A binder for this site has to cover hydrophobic side chains on a β-sheet while accommodating the charged residues among and beside them, many of them arginines. The target is a single-stranded DNA-binding protein from Gemmatimonadota, and the binder is a nanobody. Every structure and binding outcome described here is a computational prediction, not a measurement.

Target sequence: MSRCLNKATLIGYLGADPEIRTISSGARVAQFSVGTTRRWEGRDGTPREKTQWHRVLVWDTLPATFGLVEKYLRKGDRVYVEGEIDYRSYETDPGDTRWTTEIKASEVLGAGNAAERDGERPRSTGRQPQAPAQEQVPALPL

Starting nanobody: QVQLVETGGGLVQPGGSLRLSCTASGFIDDDGIMTWYRQAPGKQRELVAVIFVRNDRANYTDSVRGRFTISRDNTKNMVYLQMNSLKPEDTAVYYCNVFDNPSWGQGTQVTVSS

Residues are numbered sequentially along each chain, without an antibody numbering scheme. At the start, the nanobody's CDR2 lies against target Val79, Tyr80 and the stretch from Leu109 to Ala111. CDR1 and CDR3 both reach target Arg78, and CDR3 also meets target Ile11. Each candidate is made from and compared with the parent, the best design so far.

## Candidate 1: position 54

Tryptophan in place of Arg54, in CDR2, is predicted to destabilize the complex severely. The arginine rests against target Ala111, whereas the mutant cannot be placed reliably on the target. A rigid indole may be too bulky beside this target loop.

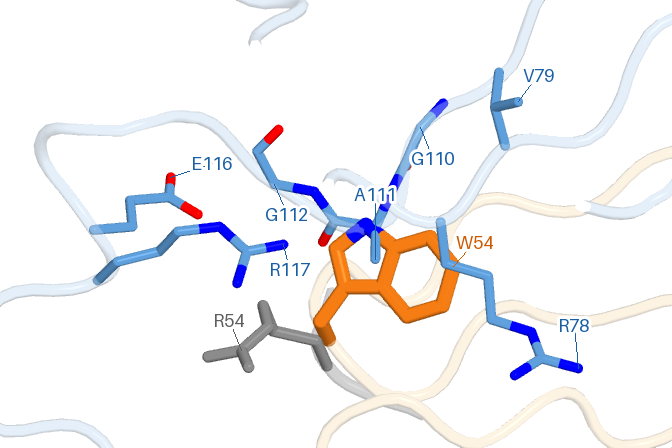
Tryptophan in place of Arg54, overlaid on the parent's pose near target Ala111 and Glu116, with the old side chain gray, the new one orange and target residues blue. In every panel, a dashed line is a polar contact in that particular model; some don't hold up in repeat predictions, and the text doesn't count them.

## Candidate 2: position 31

With leucine in place of Asp31, in CDR1, predicted binding is greatly reduced. The aspartate only grazes target Arg78 and Arg123, yet no dependable binding mode remains without it. Its negative charge may matter near these arginines even without close contact.

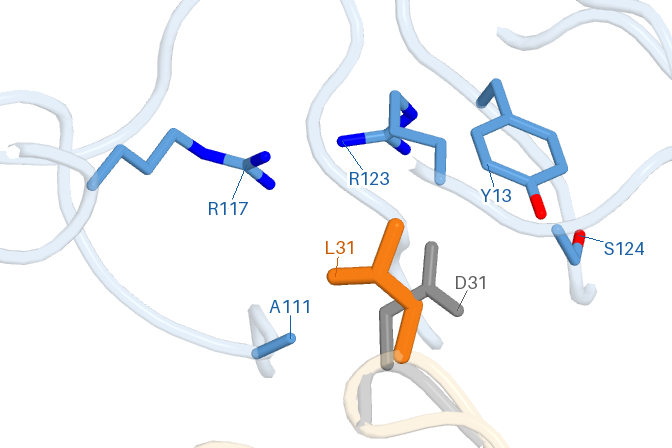
Leucine in place of Asp31, overlaid on the parent's pose near target Arg117, Arg123 and Ser124.

## Candidate 3: position 54

Glutamine in place of Arg54 is computed to be favorable, and this design becomes the parent. Glutamine keeps the contact with target Ala111. Elsewhere, binder Asp31 gains a salt bridge to target Arg78, binder Leu47 meets target Ile11, and binder Asp100 hydrogen-bonds to target Tyr13. A slim, neutral side chain plausibly suits this arginine-rich region, shedding positive charge without the bulk of tryptophan.

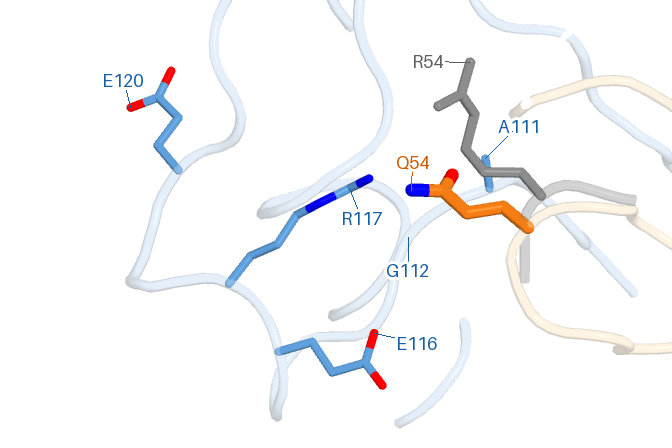
Glutamine in place of Arg54, with target Ala111, Glu116 and Arg117.

## Candidate 4: position 52

Methionine in place of Phe52, in CDR2, leaves predicted binding essentially unchanged, so the parent stays. The ring touches target Val79, Tyr80, Leu109 and Gly110, of which methionine keeps Tyr80 and Leu109. Gains elsewhere may compensate: binder Asp29 pairs with target Arg127, and binder Ile33 reaches target Val79.

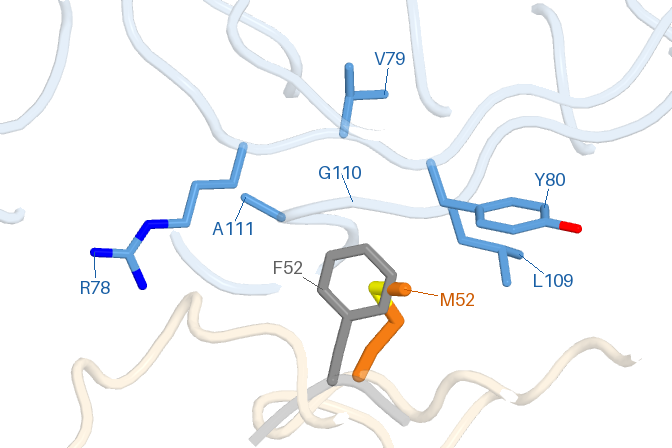
Methionine in place of Phe52, with target Val79, Tyr80 and Leu109.

## Candidate 5: positions 32, 52 and 55

This candidate has arginine in place of Gly32 in CDR1, with tryptophan in place of Phe52 and lysine in place of Asn55 in CDR2. The modelled interface deteriorates sharply. In the parent, Gly32 brushes target Arg78, Phe52 covers the hydrophobic patch, and Asn55 hydrogen-bonds to the backbone of target Gly110. The mutant has no convincing placement. Added positive charge and bulk are both suspects, but no single mutation can be blamed.

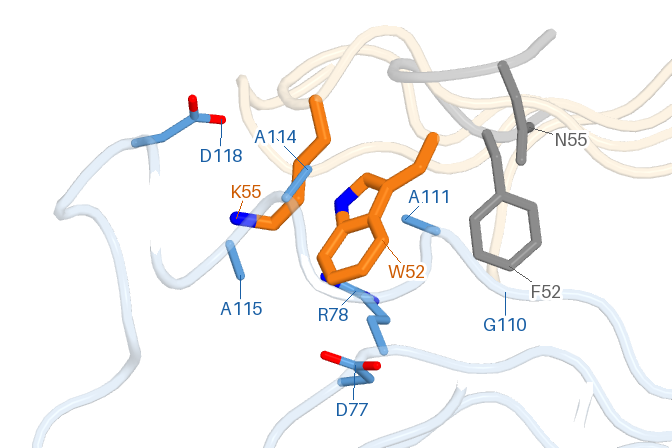
Tryptophan in place of Phe52 and lysine in place of Asn55, with target Arg78, Gly110 and Ala111.

## Candidate 6: position 29

With tryptophan in place of Asp29, in CDR1, the modelled interaction gets much weaker. The aspartate lies against target Arg78 and forms a salt bridge with it, while the mutant's position on the target is uncertain. An indole can stack on arginine, but here that apparently cannot replace the charge pair.

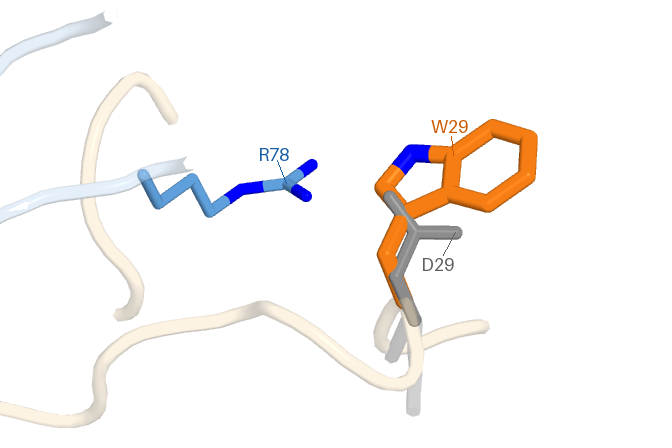
Tryptophan in place of Asp29, overlaid on the parent's pose beside target Arg78.

## Candidate 7: position 29

Tyrosine in place of Asp29 is computed to be strongly unfavorable. The carboxylate that pairs with target Arg78 is again removed, and no well-defined complex emerges. A smaller ring with a hydroxyl does not solve the problem, which suggests a need for negative charge, small size or both.

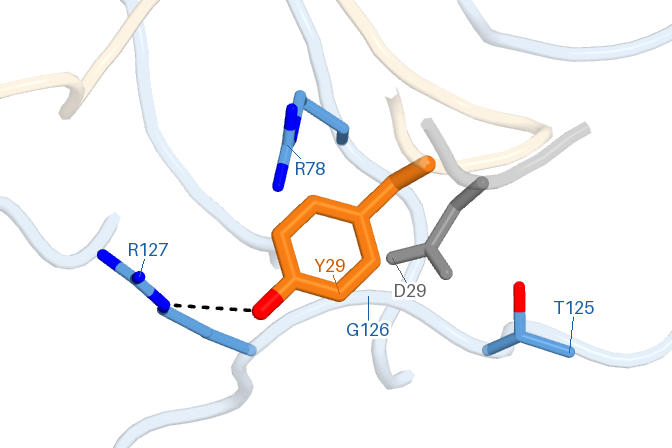
Tyrosine in place of Asp29, with target Arg78 and Arg127.

## Candidate 8: position 99

Methionine in place of Phe99, in CDR3, greatly reduces predicted binding. The phenyl ring sits against target Ile11, Gly12, Tyr13 and Arg78, and with methionine the nanobody no longer docks convincingly. Glycine leaves an open spot on a strand, which a flat ring probably covers better than a flexible chain.

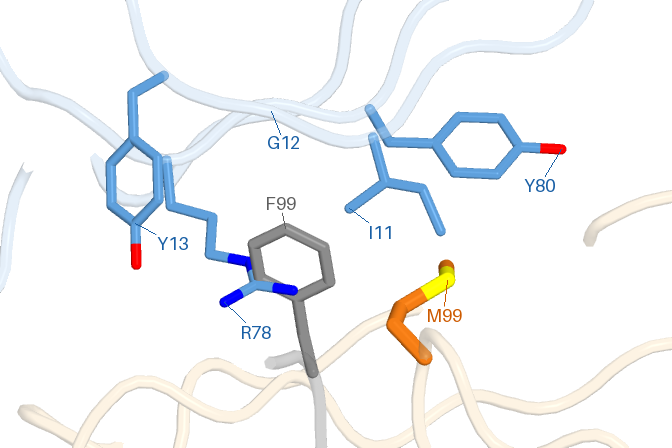
Methionine in place of Phe99, with target Ile11, Gly12, Tyr13 and Arg78.

## Candidate 9: position 99

Leucine in place of Phe99 is predicted to destabilize the complex heavily. The ring's fit between target Ile11, Tyr13 and Arg78 gives way to an unreliable model. Taken with methionine, this implies that hydrophobicity alone is insufficient and that aromatic shape matters.

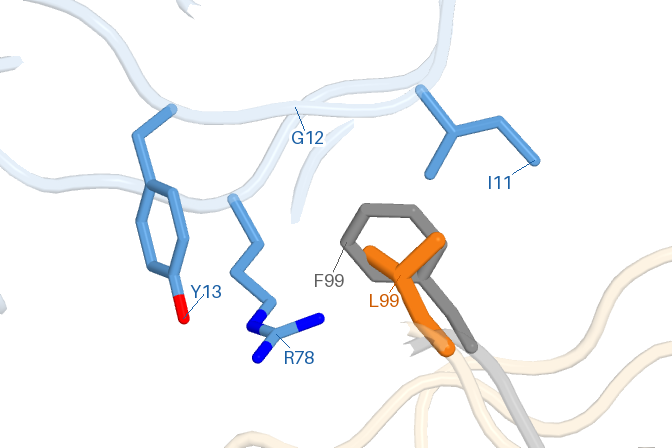
Leucine in place of Phe99, with target Ile11, Gly12, Tyr13 and Arg78.

## Candidate 10: positions 29, 33 and 99

With tryptophan in place of both Asp29 and Ile33 in CDR1, and asparagine in place of Phe99, the modelled interaction becomes far weaker. All the original residues contact target Arg78, and the mutant finds no clear binding mode. Single mutations at 29 and 99 are already very damaging, so this says little about position 33.

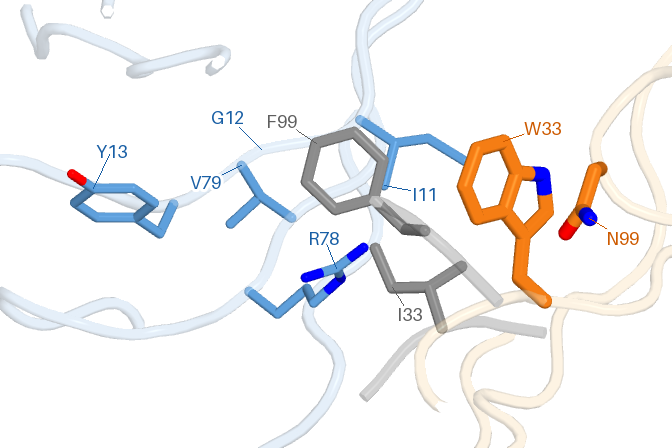
Tryptophan in place of Ile33 and asparagine in place of Phe99, with target Ile11, Tyr13 and Arg78.

## Candidate 11: position 58

Serine in place of Ala58, in CDR2, is computed to be unfavorable. Either residue makes only glancing contact with target Leu109, so the contacts do not explain the loss. Candidate 3 remains the parent.

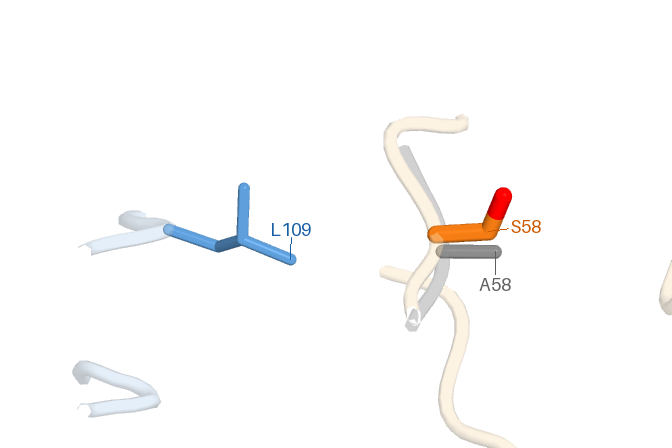
Serine in place of Ala58, beside target Leu109.

## Candidate 12: positions 52, 55 and 99

Combining tryptophan in place of Phe52, alanine in place of Asn55 and serine in place of Phe99 makes the modelled interface deteriorate drastically. The mutations enlarge the residue over target Leu109, remove the amide that bonds to target Gly110 and take away the ring over target Gly12. No trustworthy arrangement results. Losing Phe99 could be enough, although the effects cannot be separated.

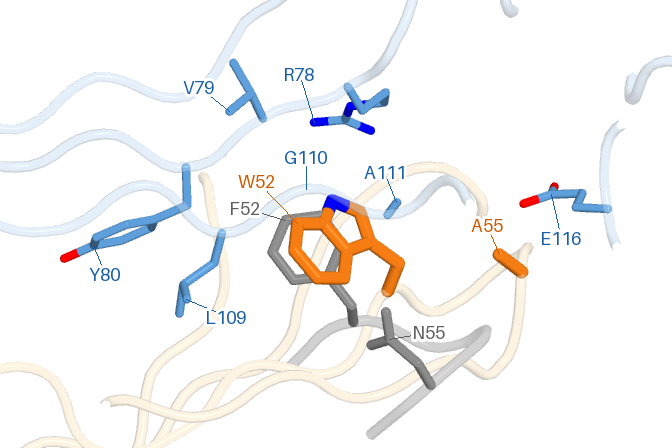
Tryptophan in place of Phe52 and alanine in place of Asn55, with target Tyr80, Leu109 and Gly110.

## Candidate 13: position 52

Isoleucine in place of Phe52 is predicted to stabilize the complex, and it is carried forward with Gln54. Isoleucine keeps target Leu109 and Gly110 but gives up Val79 and Tyr80. Binder Ile33 now reaches target Val79, and binder Asp100 settles against target Tyr13. Meanwhile, binder Leu47 leaves target Ile11, and binder Arg65 loses its salt bridge to target Glu82. A compact, β-branched residue may let the loops sit better, though these mixed changes offer no clear cause.

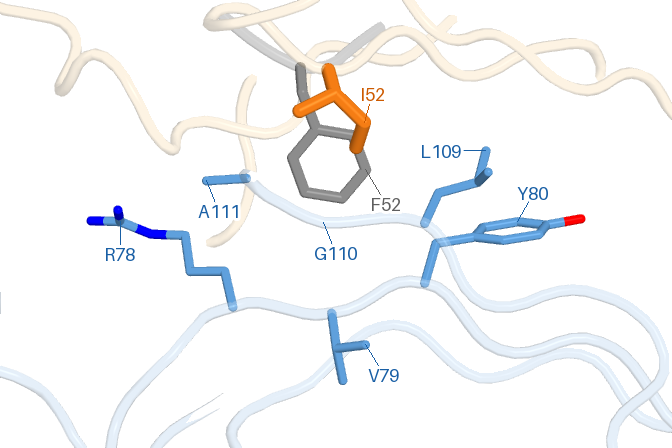
Isoleucine in place of Phe52, with target Tyr80, Leu109 and Gly110.

## Candidate 14: positions 32, 56 and 58

With serine in place of Gly32 in CDR1, plus glycine in place of Asp56 and serine in place of Ala58 in CDR2, predicted binding is improved. All three pass into the new parent. Before and after, residue 32 skims target Arg78, residue 58 skims target Leu109, and residue 56 has no lasting contact, so the gain is unexplained. Ser58 is unfavorable alone in an earlier parent, and here it may be either outweighed or helped by the other mutations.

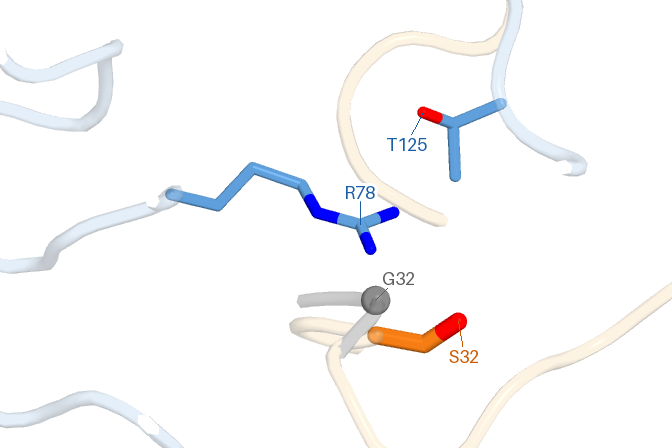
Serine in place of Gly32, with target Arg78 and Thr125.

## Candidate 15: position 55

Glycine in place of Asn55 weakens the modelled interaction. The hydrogen bond to the backbone of target Gly110 disappears, and glycine makes no persistent contact instead. Binder Gln54 also leaves target Ala111. A new salt bridge from binder Asp31 to target Arg121 apparently cannot compensate, suggesting that the asparagine helps hold CDR2 against the target loop.

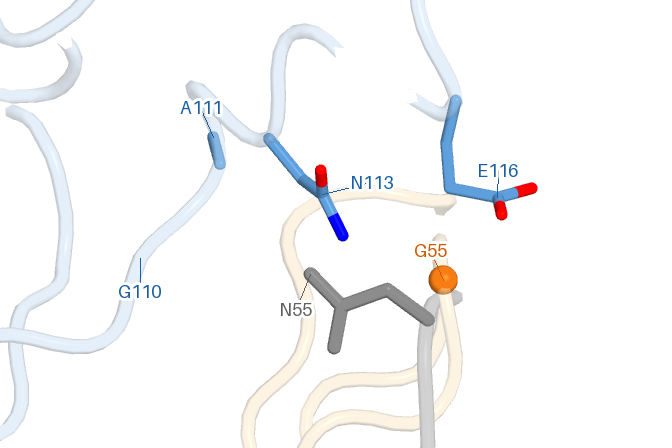
Glycine in place of Asn55, with target Gly110 and Ala111.

## Candidate 16: position 52

With leucine in place of Ile52, predicted binding is reduced. Leucine retains target Leu109 and Gly110 but misses Ala111, which isoleucine reaches in this parent. Binder Gln54 also loses Ala111, and binder Asn55 loses its hydrogen bond to Gly110, although binder Leu47 regains target Ile11. Moving the branch outward by one carbon seems to disturb the neighboring CDR2 residues.

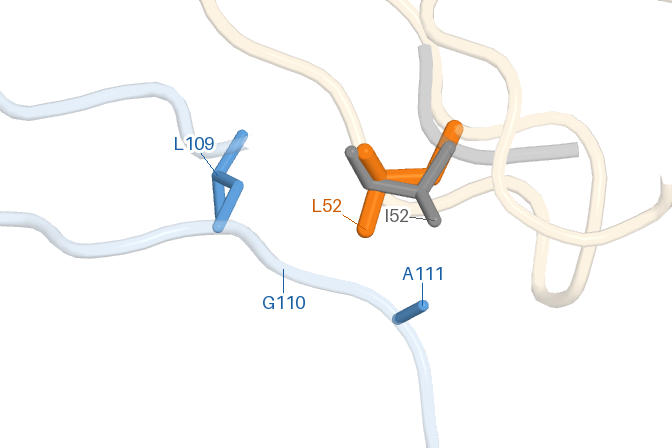
Leucine in place of Ile52, with target Leu109, Gly110 and Ala111.

## Candidate 17: position 31

Glutamate in place of Asp31 is computed to be roughly neutral and is not kept. The salt bridge to target Arg78 survives, and the longer chain touches target Ala111 and hydrogen-bonds to target Ser124. It also approaches target Asp77, where repulsion may cancel those gains.

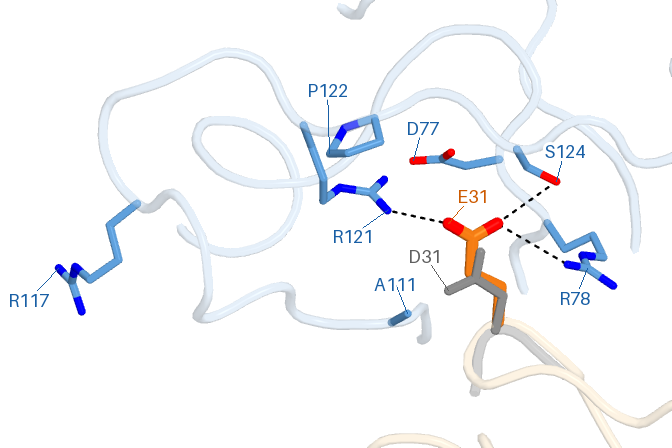
Glutamate in place of Asp31, with target Asp77, Arg78, Ala111 and Ser124.

## Candidate 18: position 30

With asparagine in place of Asp30, in CDR1, predicted binding is about unchanged, and the parent stays. A salt bridge to target Arg121 gives way to a faint contact with target Ala111, and binder Asp31 loses its bridge to target Arg78. These pairs may contribute little individually while neighboring acids keep the loop negative.

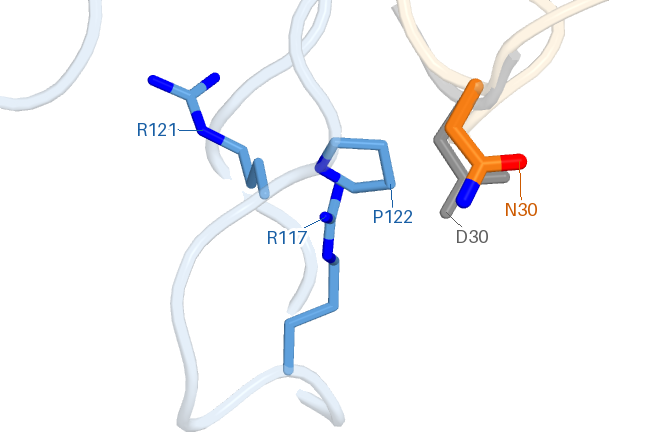
Asparagine in place of Asp30, with target Arg117, Arg121 and Pro122.

## The resulting design

The best design overall is candidate 14, which differs from the start by Ser32, Ile52, Gln54, Gly56 and Ser58. Its predicted binding is greatly improved over the starting nanobody, and its interface is modelled with confidence.

Final sequence: QVQLVETGGGLVQPGGSLRLSCTASGFIDDDSIMTWYRQAPGKQRELVAVIIVQNGRSNYTDSVRGRFTISRDNTKNMVYLQMNSLKPEDTAVYYCNVFDNPSWGQGTQVTVSS

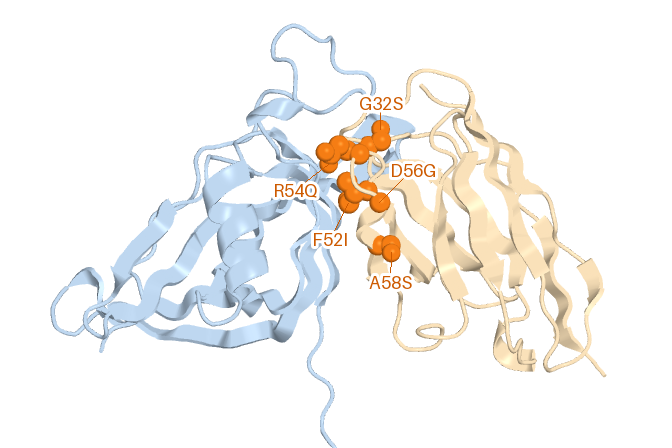
The whole final complex, with the target pale blue, the binder pale orange and the side chains that differ from the start as orange spheres.

## What the target wants

The predictions favor hydrophobic contact across the sheet. Binder Phe99 covers target Ile11, Gly12, Tyr13 and Arg78, and neither leucine nor methionine can stand in for it. Binder Ile33 and Val50 extend the coverage to target Val79 and Tyr80. At binder position 52, facing target Leu109 to Ala111, isoleucine is preferred over phenylalanine and leucine.

They also favor an acidic CDR1, with Asp29 and Asp31 paired to target Arg78. Position 31 accepts glutamate, and position 30 tolerates a neutral amide. In CDR2, amides suit the target loop: binder Asn55 bonds to the backbone of target Gly110, and binder Gln54 to target Glu116. Further polar links, not probed by mutation, join binder Asn59 to target Tyr80 and Glu82, binder Asp62 to target Lys7, and binder Asp100 to target Tyr13.

The models argue against aromatic residues at binder position 29, leucine at 31, tryptophan at 54, and removing either the amide at 55 or the ring at 99. Extra positive charge in these loops also looks unfavorable, although that evidence is less direct.